The target is a bacterial universal stress protein.

Target sequence: MSFQRILIAVDDDPIAAHAADVGIGLARSLQAQVALVHSIDPSPIFTPESGVEATELALRAAQEGARLMADFRAKLPAESHVLQFIPQGAPGDEIVRAAKEWEADLIVVGSHGRRGLTRTLVGSVAEAVMRKSPCPILVVRAKE

Starting nanobody, numbered sequentially like the target: EVQLVESGGGLVQAGGSLRLSCVASGIILSNNLLAWYRQPPGNERDWVATIYSGSTGYADSVKGRFTVSRDNAKNTLYLQMNSLEPEDTATYYCWDNYRVIWGQGTLVTVSS

Structure prediction before any mutation:
Amino acid sequence: MSFQRILIAVDDDPIAAHAADVGIGLARSLQAQVALVHSIDPSPIFTPESGVEATELALRAAQEGARLMADFRAKLPAESHVLQFIPQGAPGDEIVRAAKEWEADLIVVGSHGRRGLTRTLVGSVAEAVMRKSPCPILVVRAKE
Amino acid sequence: EVQLVESGGGLVQAGGSLRLSCVASGIILSNNLLAWYRQPPGNERDWVATIYSGSTGYADSVKGRFTVSRDNAKNTLYLQMNSLEPEDTATYYCWDNYRVIWGQGTLVTVSS
């Protein structure tokens, strides 16, 4: 059995970036298809204290996510067919949903997210994916 | 194959109206953050309108004149453009955030 459809969760923090590099390297070695997923947390988008329309905040977050995604997409050959998912929702749930939709047979995630701290072994996003994943998961720890 | 295809562009006199359509295939648009952008000749692509979760937003330059909407049954995003001005001349693109895809564009030319 080999992995053929690898879903890689990406974000702008160093652990997520390292996880993406590992996932891309693995996909290359296996000649697997790649999909990238980046979930936008809706909580900051809909705060009334911002004084900005929710739709404008949602658009700005979507534009930033697309730019981040383009940076990770650029790590793969331009001619390769790479699916991209930028859902808005709880990251763990949305990663699992994208995996189910695309029928991924491996999910690659970083051990911690942007707000991850050193005291836990696994951050909340990685833990949620581990509990709910329809397929094997590769949890990538920080470089030390 | 996932595609977004715009249509409805053309030549119109100032003060006129057009309705642009963006039909999706290979994906379902419902609940996605969707947007219209436009690229005037010789300029960069500018945001025009967004629809997300029942809410809409517009660039100041089109507010009150343009209306974005979607028809989930037809898997189609619309842009109703009224009171068109020569400055609205551009290639109009639809964009789906969820899958990070653009349409190929439809040209709108507004004559004086």

Every structure and binding effect described here is computed, not measured.

## Changes in CDR2 and CDR3

What happens with Y to W at position 52, S to D at 53 and N to T at 97? The binder's Y52 contacts target A58 and hydrogen-bonds to Q88, S53 has no lasting contact, and N97 meets A62 and bonds to the I86 backbone.

Predicted binding is stronger, and this becomes the parent, the design to beat. W52 covers target F46, T55, A58 and Q88, D53 stays free, and T97 keeps A62. Both hydrogen bonds disappear. The broader ring may compensate, but the changes share the credit.

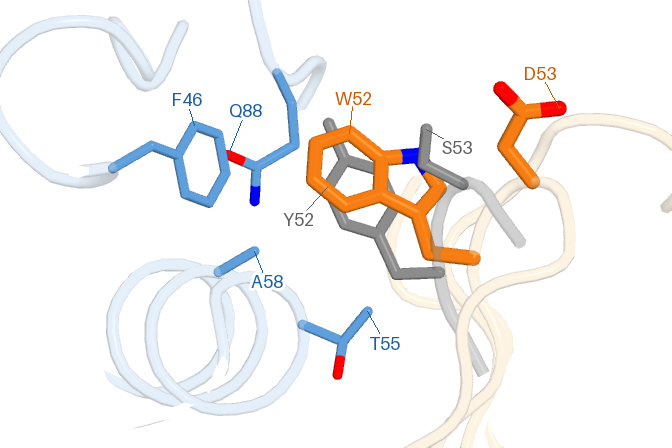
Y to W at 52 and S to D at 53 near target F46, T55, A58 and Q88, with old side chains gray, new ones orange and the target blue. The close-ups each come from a single predicted structure, whose polar contacts are dashed; the text counts only contacts that most of the models share.

## Arginine at 50

Does T to R at position 50 suit a residue resting on target T55 and L59?

The variant is far inferior by the score and is dropped. No reliable pose emerges; a long, charged side chain probably fits this helical surface poorly.

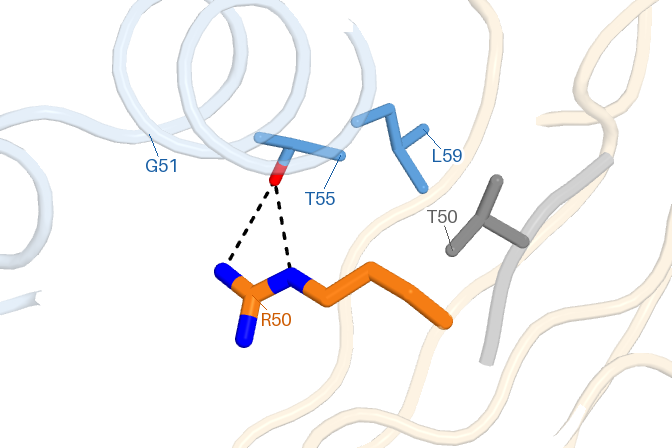
T to R at 50, beside target T55 and L59.

## Positions 31 and 97

What about N to R at position 31, which has no steady partner, and T to A at 97, which touches target A62?

The pair is expected to help and is carried forward. R31 finds no partner either, and A97 only grazes target A62 and I86. The binder's L33 gains A62, while W47 and W95 lose contacts, leaving the improvement without a clear explanation.

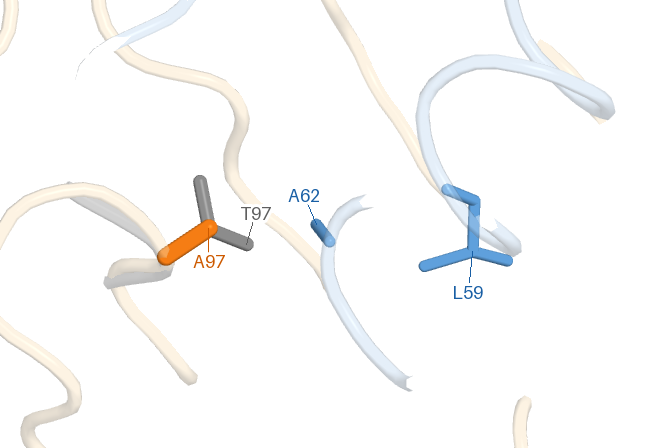
T to A at 97, near target L59 and A62.

## Two rings and an asparagine

How do W to Y at position 52, A to N at 97 and Y to F at 98 combine? W52 lies against target F46, A58 and Q88, and A97 brushes A62 and I86. Y98 contacts F85 and P87, bonds to E101 and pairs backbones with I86.

Predicted binding is much weaker, with no dependable pose, so the parent stays. Phenylalanine lacks the hydroxyl for bonding to E101, but no single change can be blamed.

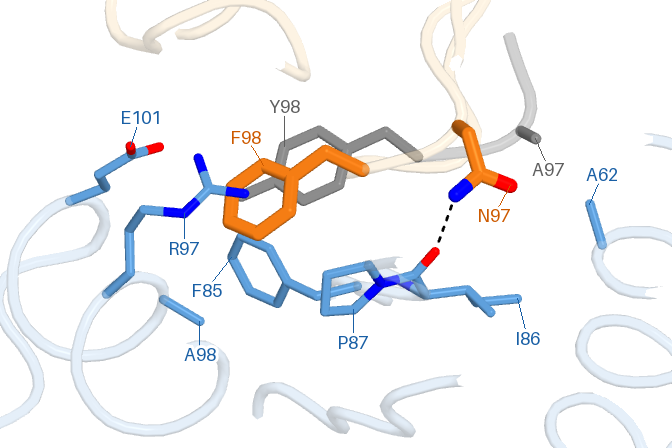
Y to F at 98 and A to N at 97, with target A62, F85, I86, P87 and E101.

## Arginine at 33

Can CDR1 take L to R at position 33, where leucine sits against target A58, L59 and A62?

This is predicted to destabilize the complex severely and is discarded. The model finds no convincing arrangement, plausibly because this nonpolar patch cannot satisfy a buried charge.

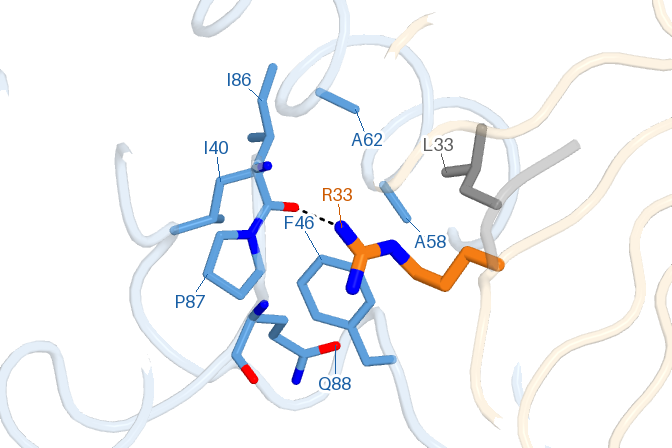
L to R at 33, among target A58, A62, I86 and Q88.

## Glycine at 50

What does T to G at position 50 do, given threonine's contact with target T55?

The score is essentially unchanged, and the parent stands. G50 skims target T55 and L59, while the binder's A35 reaches L59 and W47 reaches E56, perhaps making up for the missing side chain.

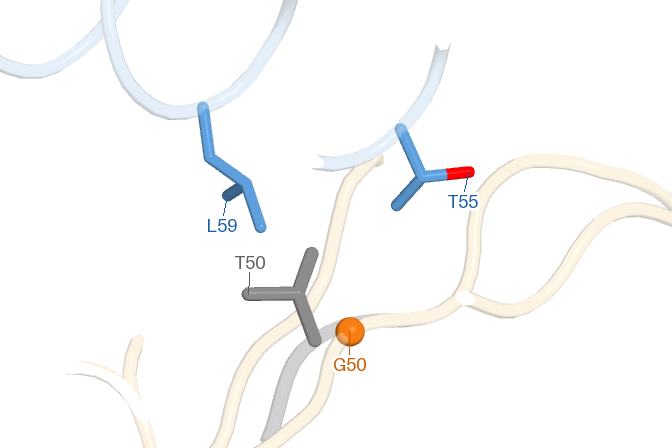
T to G at 50, near target T55 and L59.

## Glycine at 99

And R to G at position 99? This CDR3 arginine leans on target F85 and hydrogen-bonds to the Q84 backbone.

The change is expected to hurt badly, yields no trustworthy pose and is left behind. Glycine offers nothing to lay along the target's strand and may also loosen the loop.

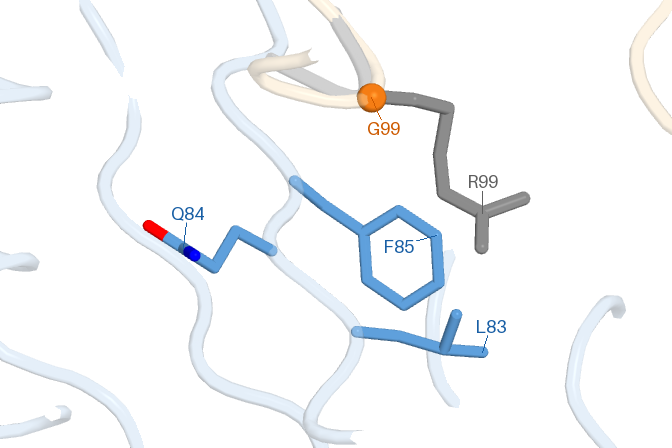
R to G at 99, alongside target L83, Q84 and F85.

## Positions 52, 99 and 100

How does the design take W to M at position 52, R to Q at 99 and V to I at 100? W52 meets target F46, A58 and Q88, R99 engages Q84 and F85, and V100 touches Q84 and I86.

By the score, the trio is greatly inferior, and none is kept. No pose is credible. Losing an aromatic ring or a charge could matter, but the effects cannot be separated.

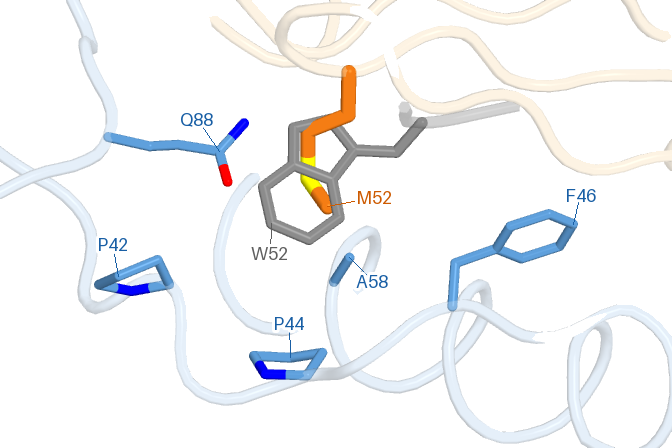
W to M at 52, near target F46, A58 and Q88.

## Valine at 33

What follows from L to V at position 33, facing target A58, L59 and A62?

The change is predicted to stabilize the complex, giving a new parent. V33 keeps those contacts, and neighboring N32 now hydrogen-bonds to target Q88 and the I86 backbone. A shorter nonpolar side chain may let CDR1 settle closer.

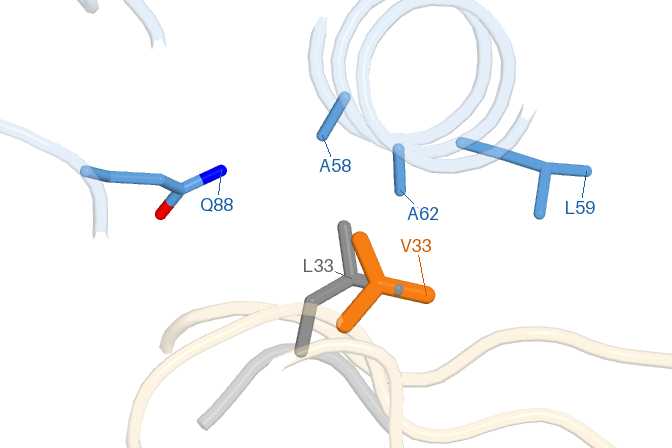
L to V at 33, with target A58, L59, A62 and Q88.

## Threonine at 55

Does S to T at position 55 matter, when the binder's serine only brushes the target's T55?

Predicted binding holds about level, so serine stays. The new threonine hydrogen-bonds to target T55, perhaps merely replacing a bond to water.

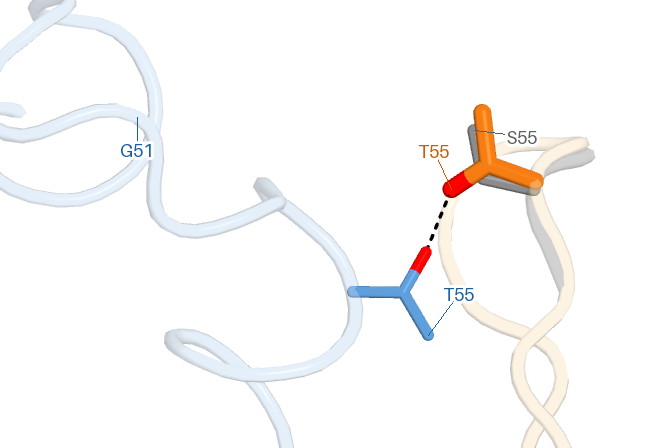
S to T at binder position 55, near target G51 and T55.

## The aromatic pair

What do W to Y at position 52 and Y to F at 98 do by themselves? W52 now spans target I45, F46, A54 and A58 and bonds to Q88. Y98 lines F85, I86 and P87 and bonds to E101.

Predicted binding is weaker, and the parent remains. Y52 gains target T55 but loses F46 and A54, while F98 keeps its packing and backbone pairing but loses E101. Either loss could be responsible.

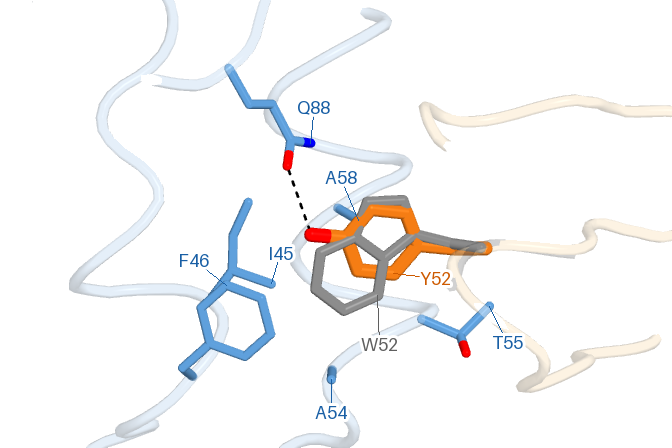
W to Y at 52, with target I45, F46, A54, T55, A58 and Q88.

## Isoleucine at 97

How does A to I at position 97 fare, where alanine lightly touches target A62 and I86?

It is expected to hurt considerably and is set aside, with no reliable pose. Asparagine and threonine fitted earlier designs, but this bulkier, branched side chain may crowd the helix.

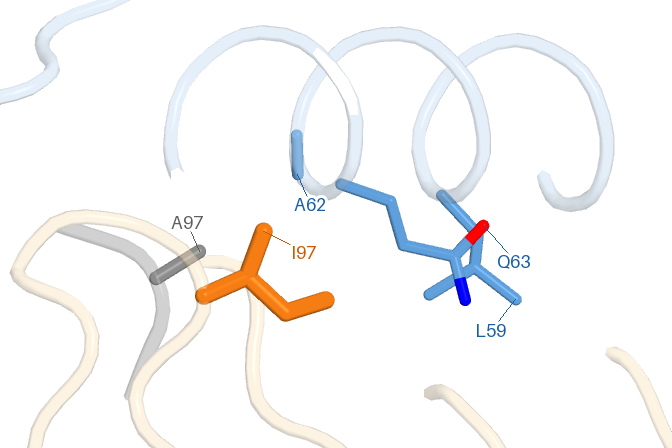
A to I at 97, overlaid on the parent's pose near target L59, A62 and Q63.

## Glutamine at 99

What about R to Q at position 99 alone? Arginine lies along target L83 and F85 and bonds to the Q84 backbone.

Predicted binding is far weaker, without a settled pose, so arginine stays. With glycine also faring poorly, the position probably needs arginine's reach or charge.

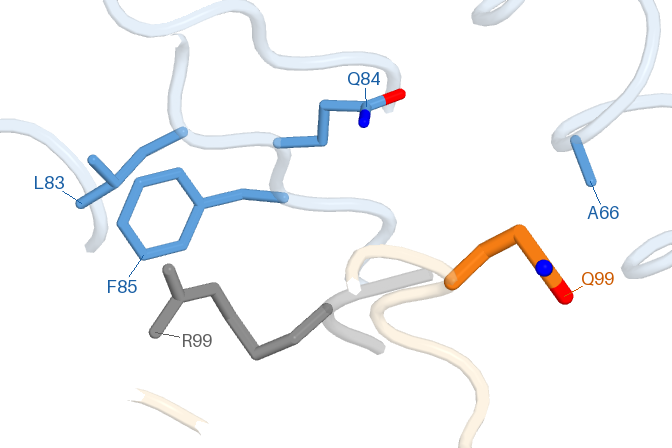
R to Q at 99, overlaid on the parent's pose beside target L83, Q84 and F85.

## Two methionines

Can CDR3 take Y to M at position 98 and V to M at 100? Y98 contacts target F85, I86, P87 and E101, and V100 meets Q84 and I86.

The pair is predicted to destabilize the complex greatly and is not retained. No pose is dependable; flexible chains may follow this surface less well than a ring and a compact branch.

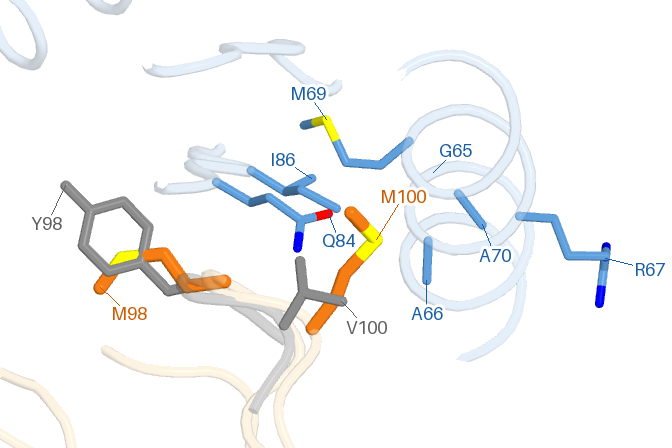
Y to M at 98 and V to M at 100, overlaid on the parent's pose near target A66, Q84 and I86.

## One methionine

What does Y to M at position 98 do alone, replacing the ring that meets target F85, I86, P87 and E101?

It is far inferior by the score, and tyrosine stays. M98 keeps target P87 and the I86 backbone pairing but loses F85 and E101, and the binder's N32 lets go of I86 and Q88. The tyrosine seems to steady contacts beyond its own.

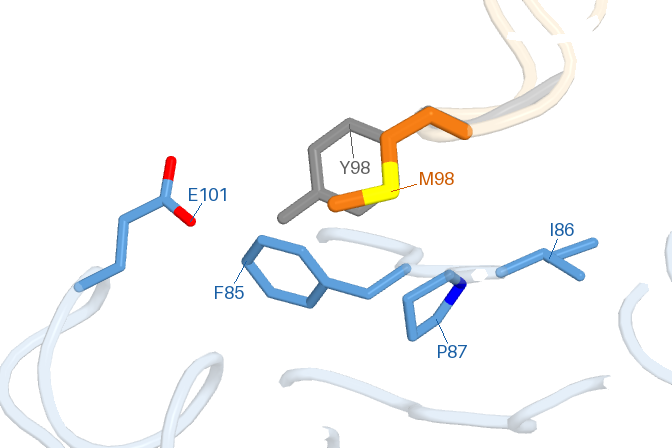
Y to M at 98, with target F85, I86, P87 and E101.

## What the target favors

The best design, far superior to the start by the score and with a confidently predicted interface, carries R31, V33, W52, D53 and A97: EVQLVESGGGLVQAGGSLRLSCVASGIILSRNVLAWYRQPPGNERDWVATIWDGSTGYADSVKGRFTVSRDNAKNTLYLQMNSLEPEDTATYYCWDAYRVIWGQGTLVTVSS

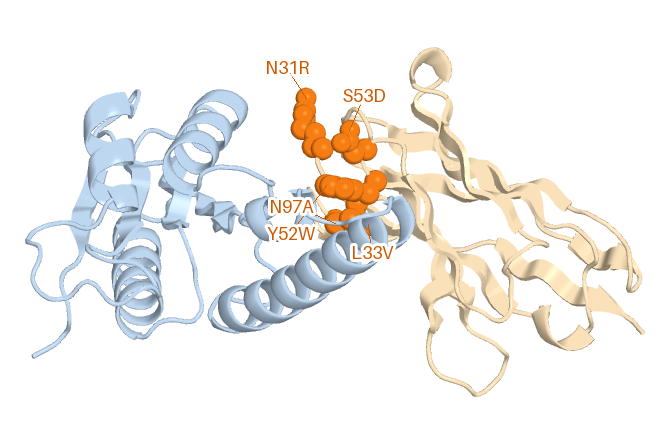
The final complex, with the target pale blue, the binder pale orange and side chains that differ from the start as orange spheres.

The predictions favor a compact nonpolar residue at binder position 33 against target A58, L59 and A62, with N32 bonding to I86 and Q88. Along target L83 to P87, they favor tyrosine at 98, which also reaches E101, and arginine at 99. Tryptophan at 52 covers target I45, F46 and Q88, and alanine suits 97, though neither was introduced alone. The binder's Y37, W47, W95 and V100 complete the interface, while 50 tolerates glycine and 55 threonine.

The predictions argue against arginine at 33 or 50, isoleucine at 97, methionine at 98, and glycine or glutamine at 99.